The target is an acyl-CoA hydrolase from Actinomycetes, or possibly one domain of it: MADQSTVRSTPKTPADSQVTLAHIMSEHDTNLYGTIHGGVVMKLIDDAAAAAAARHADGPAVTVSVDRMTFLAPVRAGDLLSVHAELERAGRTSMTTVVRVTSERWNTSGPVTEVATARLTFVAIDADGRPRPVPALVSQARQN

The starting binder is an antibody Fv with a heavy chain (HC) and a light chain (LC): VH: QVQLQQSGAELVKPGASVKLSCKASGYTFTDDDINWVRQRPEQGLEWIGWIDPDDGITQYNEKFKGKATLTTDTSSSTAYMQLSRLTSEDSAVYFCARQSDTGPADYWGQGTLVTVSA VL: DIVMTQSPATLSVTPGDRVSLSCRASQSVYWSVHWYQQKSHESPRLLIKYADTLESGIPSRFSGSGSGSDFTLSINSVEPEDVGVYYCQNDRYGRVTFGAGTKLELK

Predicted complex (target, then binder):
Amino acid sequence: MADQSTVRSTPKTPADSQVTLAHIMSEHDTNLYGTIHGGVVMKLIDDAAAAAAARHADGPAVTVSVDRMTFLAPVRAGDLLSVHAELERAGRTSMTTVVRVTSERWNTSGPVTEVATARLTFVAIDADGRPRPVPALVSQARQN
Amino acid sequence: QVQLQQSGAELVKPGASVKLSCKASGYTFTDDDINWVRQRPEQGLEWIGWIDPDDGITQYNEKFKGKATLTTDTSSSTAYMQLSRLTSEDSAVYFCARQSDTGPADYWGQGTLVTVSA
Amino acid sequence: DIVMTQSPATLSVTPGDRVSLSCRASQSVYWSVHWYQQKSHESPRLLIKYADTLESGIPSRFSGSGSGSDFTLSINSVEPEDVGVYYCQNDRYGRVTFGAGTKLELK
Repeated sequence: MADQSTVRSTPKTPADSQVTLAHIMSEHDTNLYGTIHGGVVMKLIDDAAAAAAARHADGPAVTVSVDRMTFLAPVRAGDLLSVHAELERAGRTSMTTVVRVTSERWNTSGPVTEVATARLTFVAIDADGRPRPVPALVSQARQN
Repeated sequence: QVQLQQSGAELVKPGASVKLSCKASGYTFTDDDINWVRQRPEQGLEWIGWIDPDDGITQYNEKFKGKATLTTDTSSSTAYMQLSRLTSEDSAVYFCARQSDTGPADYWGQGTLVTVSA
Repeated sequence: DIVMTQSPATLSVTPGDRVSLSCRASQSVYWSVHWYQQKSHESPRLLIKYADTLESGIPSRFSGSGSGSDFTLSINSVEPEDVGVYYCQNDRYGRVTFGAGTKLELK
């Protein structure tokens, strides 16, 4: 029944869709005070979260809200950012993602600092731009 | 206006099965998941599982796999939980609760007392 | 599974006290912690969702804070009607886990 009659695909885990982007921040992205514009970091956050959502949905997904976003430390040129996104929840057509951003200097084995966290909500869309069902999200607690 | 009305108390013998019901009203039944939660006497809350009424997909707490079976009847807006092979350890109050797409369980039924006695 | 550890197990208070209840997750859950109140012989009642968002109809003396793995429910002036058990709950990955509860009682 479920494999032929359902519009939803087989359930997925967070590991099936998680995304990590790595990016060295350039001076092109700085403001006059030498720190990276918050908007640049926000775009990387949205890109990682959108990729995770699209992977879960097996297709296009659009950002419908930025639920939470917290900047914990400044970002500077020469920081290597790691932007990790994973799904937290999947509804019928909606997906909630969480993002953790860490930084370290590009050229040393220095400390890794958490610089931002975020929570964003996406909706999967069909070819006509209408909301469509996504797979259920299940935990990694499953045994093989 | 959202309301979850659960079936009445059950007194059953060890080894029997029982099917509890949870009738929903005040919202579109197929929009939201139904969770089931056990509370044994003077103890905390234990999650049993949830069911999506739209497609019947379930997720269970491993502790309750083989013990609990969740189903729905969308024509009557009713969720069901069957508990099988009952023992005295299953004596408890059982709650159903609605969980919206974007939030935690926000509306709870009144609970059904199940007493398993020889 | 994610383990939610609540402390203290029991908190005895006098009306008017400012109290804080702790909930610790075994791994980061970002903001996915919700708080419920259960009074004697009643169903649980949602108080706080997503760590800090007060549910509609809940008195403003209740507040929540935290993110990641450490969370706090605060009552800035306890009233006699606040007696009951308070549960934190995580639901990341579609799996629901409750803490063991903190019993709030009057001295």

All structures and binding changes here come from computer prediction, not from experiment. Numbering runs sequentially along each chain, and residues without an HC or LC label belong to the target.

The light chain lies across target strands bearing R68, E86, E88, R89 and R119. The heavy chain meets the loop from G91 to T93, and both chains reach the stretch around V138 and S139.

The first candidate is HC G103R, in CDR-H3, where the glycine backbone hydrogen-bonds to R89. Binding is predicted to suffer a large loss relative to the running best, the starting design. No reliable pose emerges, but a long, positive side chain may be unwelcome beside the target's arginine.

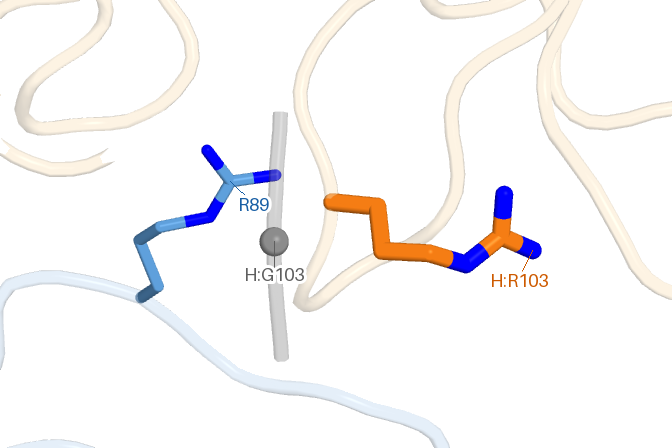
HC G103R beside target R89, with the old side chain in gray, the new one in orange and target residues in blue. Only one of the repeated predictions is pictured each time, with dashes for its possible hydrogen bonds; the text goes by what most predictions agree on, which may be fewer bonds.

The next candidate pairs HC D101V with LC Y50K. The aspartate rests on G91 and hydrogen-bonds to S94 and the R92 backbone. The CDR-L2 tyrosine lies against R119 and hydrogen-bonds to it, while its backbone bonds to R68. Following these swaps, the target is expected to be bound far worse, and the placement is uncertain. Valine has no side-chain hydrogen bonds to offer and lysine brings positive charge toward arginines, so either could be responsible.

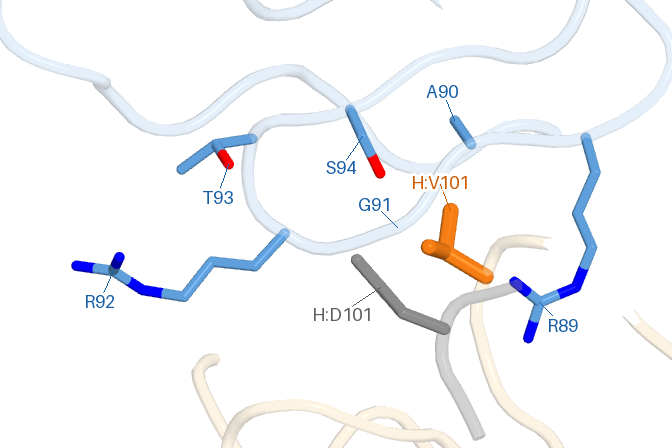
HC D101V with target R89 through S94.

LC R92L replaces a CDR-L3 arginine that forms a salt bridge with E86 and leans on E88. Relative to the running best, the predicted interaction is neither stronger nor weaker. Leucine keeps the contact with E88, while the salt bridge disappears and LC Y93 stops packing on S139. The charge here seems dispensable, perhaps because a surface ion pair gains little over contact with water. The arginine stays for now.

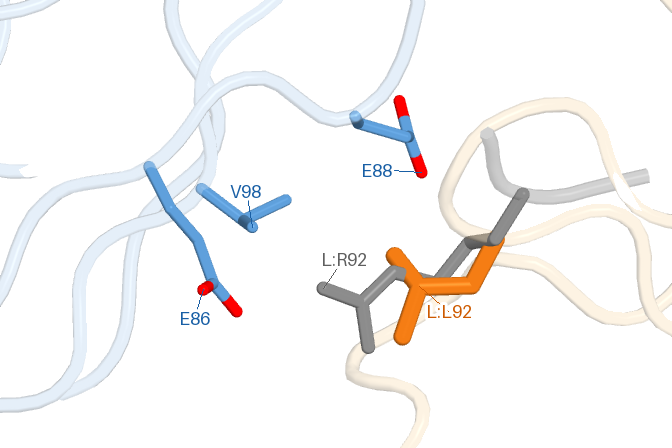
LC R92L with target E86, E88 and V98.

LC D91Y swaps the neighboring aspartate, the salt-bridge partner of R89. Edited this way, the binder is predicted to hold the target less strongly. The variant cannot be placed with confidence, but this ion pair appears to matter more than the last, unless the ring is simply too bulky.

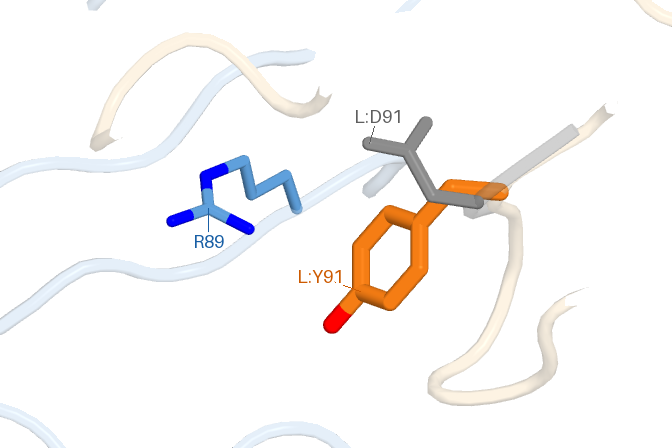
LC D91Y beside target R89.

LC Y50G strips away the side chain that packs against and hydrogen-bonds to R119. The modelled interface is far less stable, with no dependable pose. Glycine could in principle keep the backbone bond to R68, so the loss probably reflects the missing ring and hydroxyl, or a looser loop.

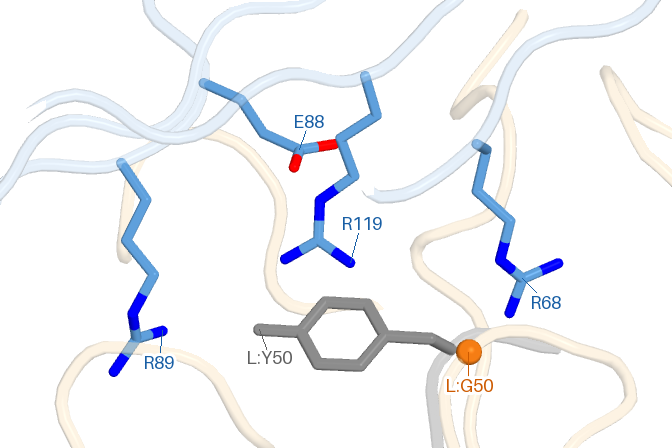
LC Y50G with target R68, E88, R89 and R119.

Another candidate combines LC V29T, Y30I and Y93F. In CDR-L1, LC V29 only grazes E88, and LC Y30 covers V98 and R100. LC Y93 packs against P14 and S139, hydrogen-bonds to E86 and pairs backbones with E88. The computed result is a large loss in binding, and the pose is unresolved. Phenylalanine lacks the hydroxyl that can bond to E86, and isoleucine lacks a flat face, but the swaps cannot be judged separately.

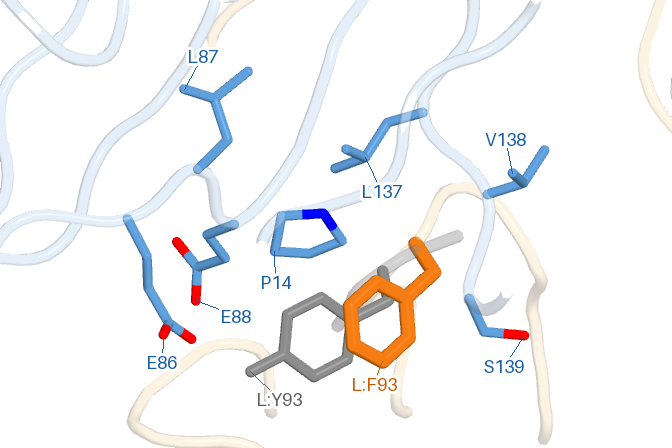
LC Y93F with target P14, E86, L87, E88, L137, V138 and S139.

LC Y50R, D91Y and Y93E together alter the residues that engage R119, R89 and E86, respectively. The target is predicted to be bound far worse than by the running best. No trustworthy structure results. Besides repeating the unfavorable tyrosine swap, this candidate puts arginine near arginines and glutamate near glutamates, so repulsion plausibly adds to the cost.

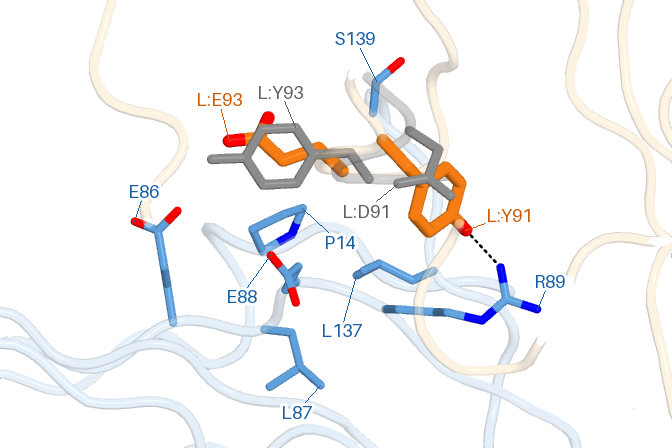
LC Y93E and D91Y with target P14, E86 through R89, L137 and S139.

HC D101E lengthens the acid that touches G91 and bonds to R92 and S94. The swap leaves the predicted interaction about as strong as before. Glutamate keeps the contacts with G91 and S94, trades the R92 backbone for that of S94, and bonds to R89 through its own backbone. The loop seems able to accept a carboxylate at either reach. Aspartate is retained.

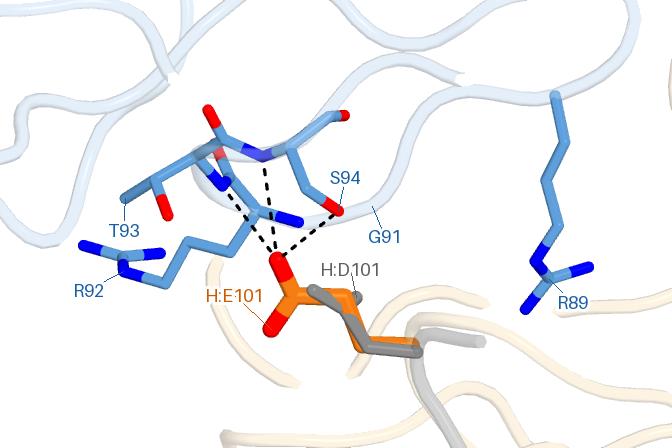
HC D101E with target R89 and G91 through S94.

HC G103T returns to the glycine whose backbone bonds to R89. With this swap the binder is expected to bind less strongly, and its position is uncertain. Since threonine is neutral, charge cannot explain every loss here. Branching close to the backbone may disturb the loop's shape in this setting.

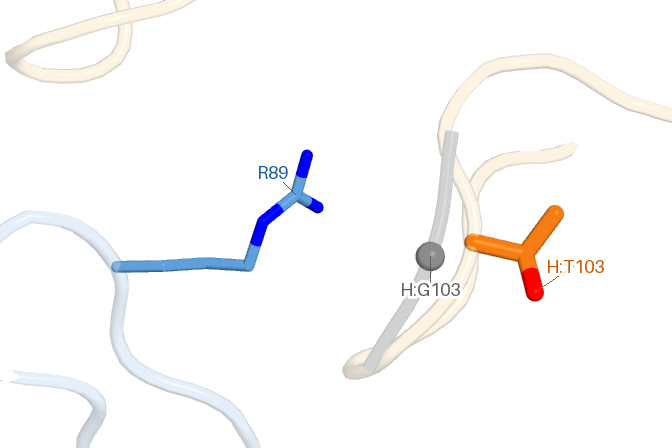
HC G103T beside target R89.

LC Y30R with D91Q changes both the ring over V98 and R100 and the acid paired with R89. The predicted interface is much less stable, and no convincing pose is found. Glutamine cannot form the salt bridge, and the new arginine may be repelled by R100, though their shares of the loss are unknown.

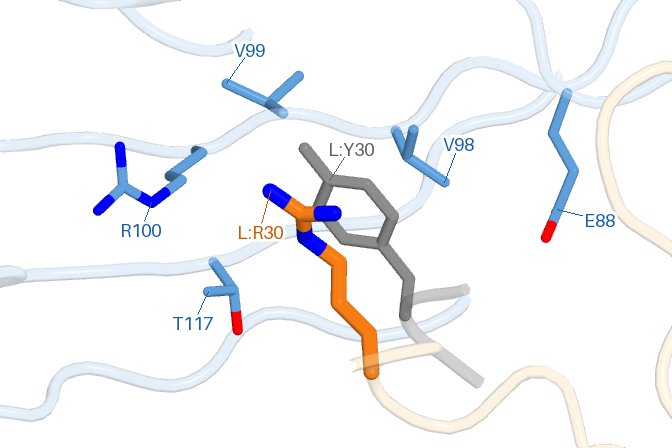
LC Y30R with target E88, V98, V99, R100 and T117.

LC D52S replaces the CDR-L2 aspartate that forms a salt bridge with R68. For this variant, predicted binding shows a gain over the running best. Serine holds R68 by a hydrogen bond. Farther away, HC D101 leaves G91, packs on R92 and bonds to T93, while LC Y30 and W31 lose contact with R100 and T117, respectively. The gain may come from this resettling, as the local contact does not explain it. This candidate becomes the running best.

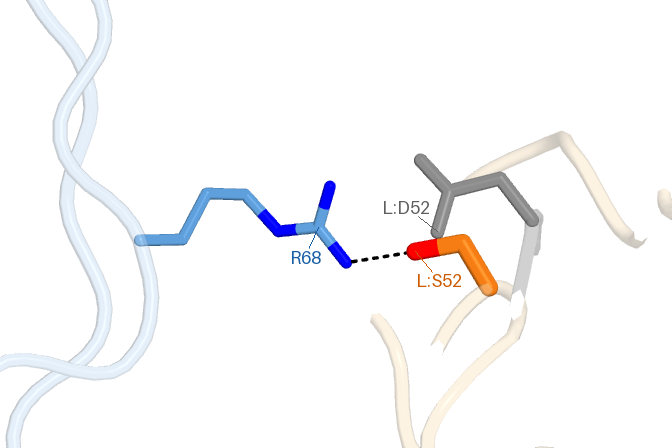
LC D52S beside target R68.

On that background come HC D33Y, HC G103L and LC G94N. HC D33, in CDR-H1, scarcely reaches R8, HC G103 bonds to R89 through its backbone, and LC G94 has no lasting target contact. Following these swaps, the target is predicted to be bound better, and the pose shifts.

The asparagine hydrogen-bonds to the backbones of A90 and L137 and packs against L137. The tyrosine just brushes A90, G91 and A136, and the leucine only skims R89. HC W50 and Q59 gain packing on V138, HC I57 moves from R8 to P11, and HC D101 gives up contacts with R89 and R92. An amide bridging separate target segments is an attractive explanation, but its effect is not isolated. Evidently HC position 103 can carry a side chain in this altered setting. All three swaps are carried forward.

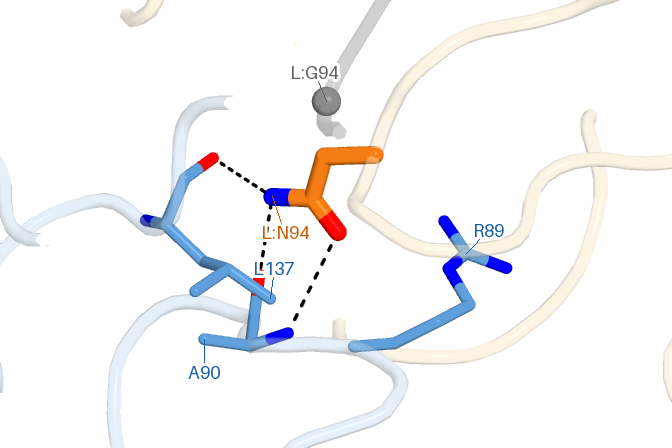
LC G94N with target R89, A90 and L137.

HC T102I is then paired with LC R92Y. The threonine sits against R89, A90, S94 and T96, with a backbone bond to R89, and the arginine still pairs with E86 and leans on E88. Relative to the running best, the predicted interaction is stronger.

Isoleucine keeps the packing partners, though not the backbone bond. Tyrosine hydrogen-bonds to E86 and covers both E88 and V98. Elsewhere, HC D31 packs on R92, HC D101 bonds to the T93 backbone, and HC Q59 redirects its bond with S139 to that residue's backbone. Burying more nonpolar surface plausibly helps, through either swap or both. The pair joins the running best.

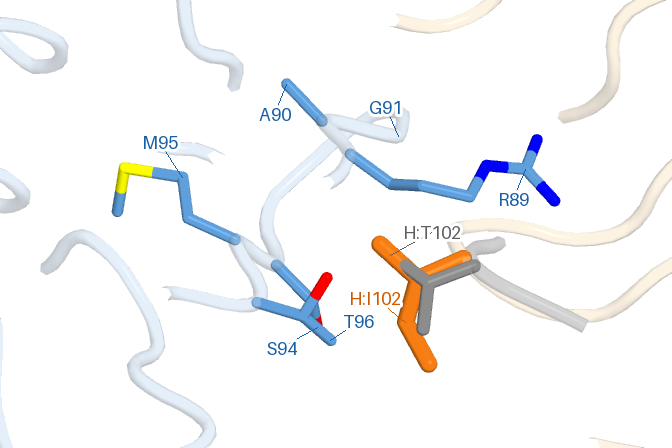
HC T102I with target R89, A90, G91, S94, M95 and T96.

LC S52D restores the original aspartate where serine now hydrogen-bonds to R68. So edited, the binder is expected to bind about as strongly. The salt bridge returns with no evident benefit, which suggests that serine's earlier advantage depended on its surroundings. Serine is kept.

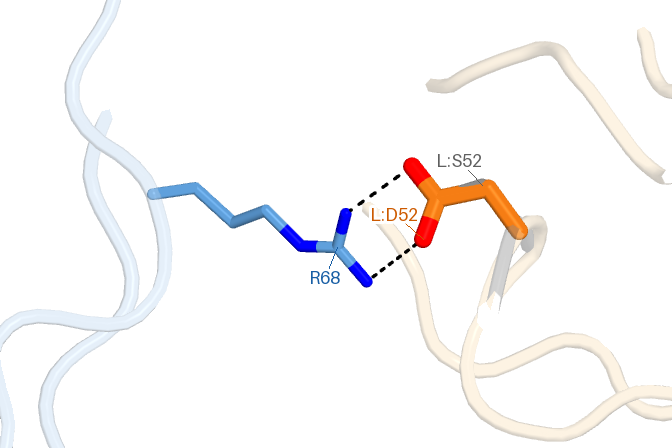
LC S52D beside target R68.

The following candidate combines HC Q59F with LC D91Y. The CDR-H2 glutamine rests on V138 and bonds to the S139 backbone, while the aspartate packs and pairs with R89. The computed interface is far less stable. In a shifted pose, phenylalanine merely grazes A136, and tyrosine touches R89 without an ion pair. HC Y33 gains contacts with R92 and LC Y93 with L137, but HC D31 loses R92 and HC W50 loses V138. The rings appear to be poor substitutes for these polar anchors.

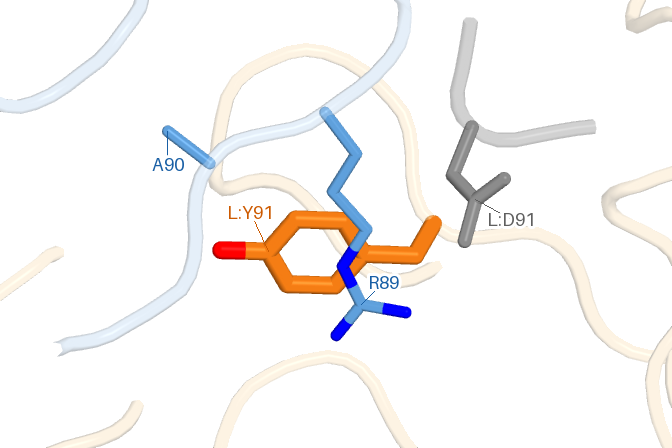
LC D91Y with target R89 and A90.

LC Y30F removes the hydroxyl from the ring now lying on V98 and T117. The predicted result is parity with the running best. Phenylalanine keeps both contacts and also reaches R100, suggesting that the aromatic face does the work here. Tyrosine remains in place.

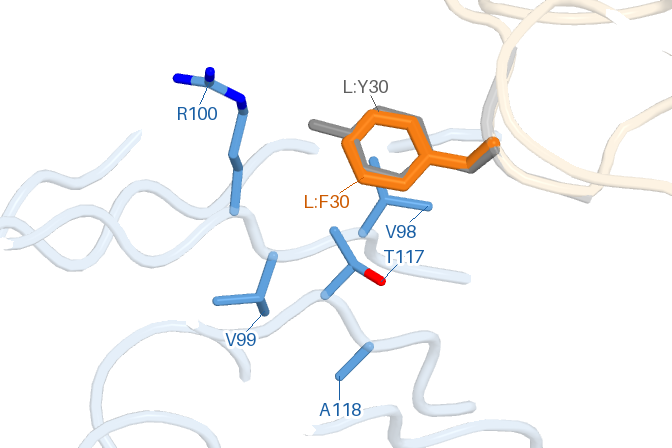
LC Y30F with target V98, V99, R100, T117 and A118.

HC Y33W, D101N and I102H are tried together. The tyrosine lightly touches A90, G91 and A136, the aspartate bonds to the backbone from R92 to S94 and to the S94 side chain, and the isoleucine fits against R89, A90, S94 and T96. The target is expected to be bound far worse, and no firm pose emerges. Asparagine accepts hydrogen bonds less well than a carboxylate, and the larger rings may crowd the loop, but no single cause can be assigned.

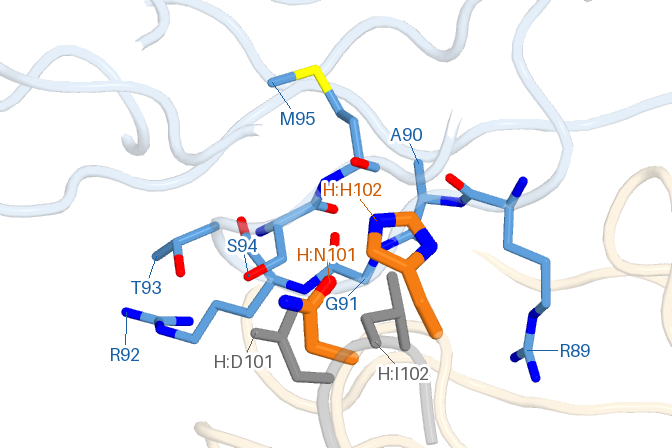
HC I102H and D101N, laid onto the earlier design's pose, with target R89 through M95.

The best design overall carries HC D33Y, T102I and G103L with LC D52S, R92Y and G94N. It has a confidently modelled interface and is predicted to bind far better than the start: VH: QVQLQQSGAELVKPGASVKLSCKASGYTFTDDYINWVRQRPEQGLEWIGWIDPDDGITQYNEKFKGKATLTTDTSSSTAYMQLSRLTSEDSAVYFCARQSDILPADYWGQGTLVTVSA VL: DIVMTQSPATLSVTPGDRVSLSCRASQSVYWSVHWYQQKSHESPRLLIKYASTLESGIPSRFSGSGSGSDFTLSINSVEPEDVGVYYCQNDYYNRVTFGAGTKLELK

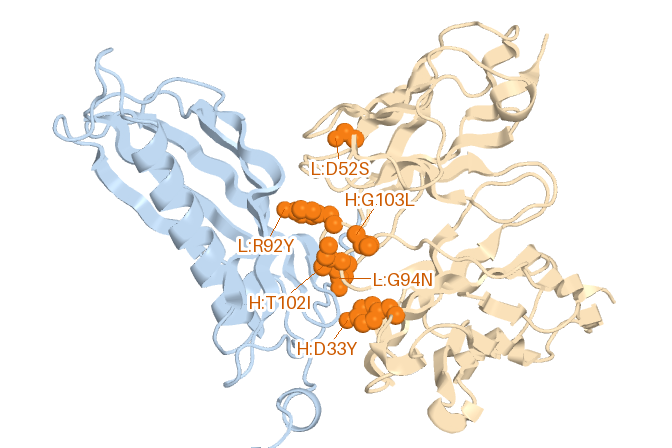
The final complex, with the target in pale blue, the binder in pale orange and side chains that differ from the start as orange spheres.

Against this target, the predictions favor an acid at LC 91 for R89 and a carboxylate at HC 101 for the loop from R92 to S94, with HC D31 and D54 also pairing with R92. They favor aromatic faces along the strands: tyrosine at LC 50 on R119, tyrosine or phenylalanine at LC 30 on V98, and the untested LC W31 and never singly swapped LC Y93 alongside. As parts of combinations, they support isoleucine at HC 102, tyrosine at LC 92 and asparagine at LC 94, whose amide meets exposed backbone much as that of HC Q59 does.

Salt bridges from LC 52 and LC 92 appear optional. The predictions argue against placing positive side chains near the target's arginines, removing the ring at LC 50, putting tyrosine at LC 91, and introducing arginine or threonine alone at HC 103.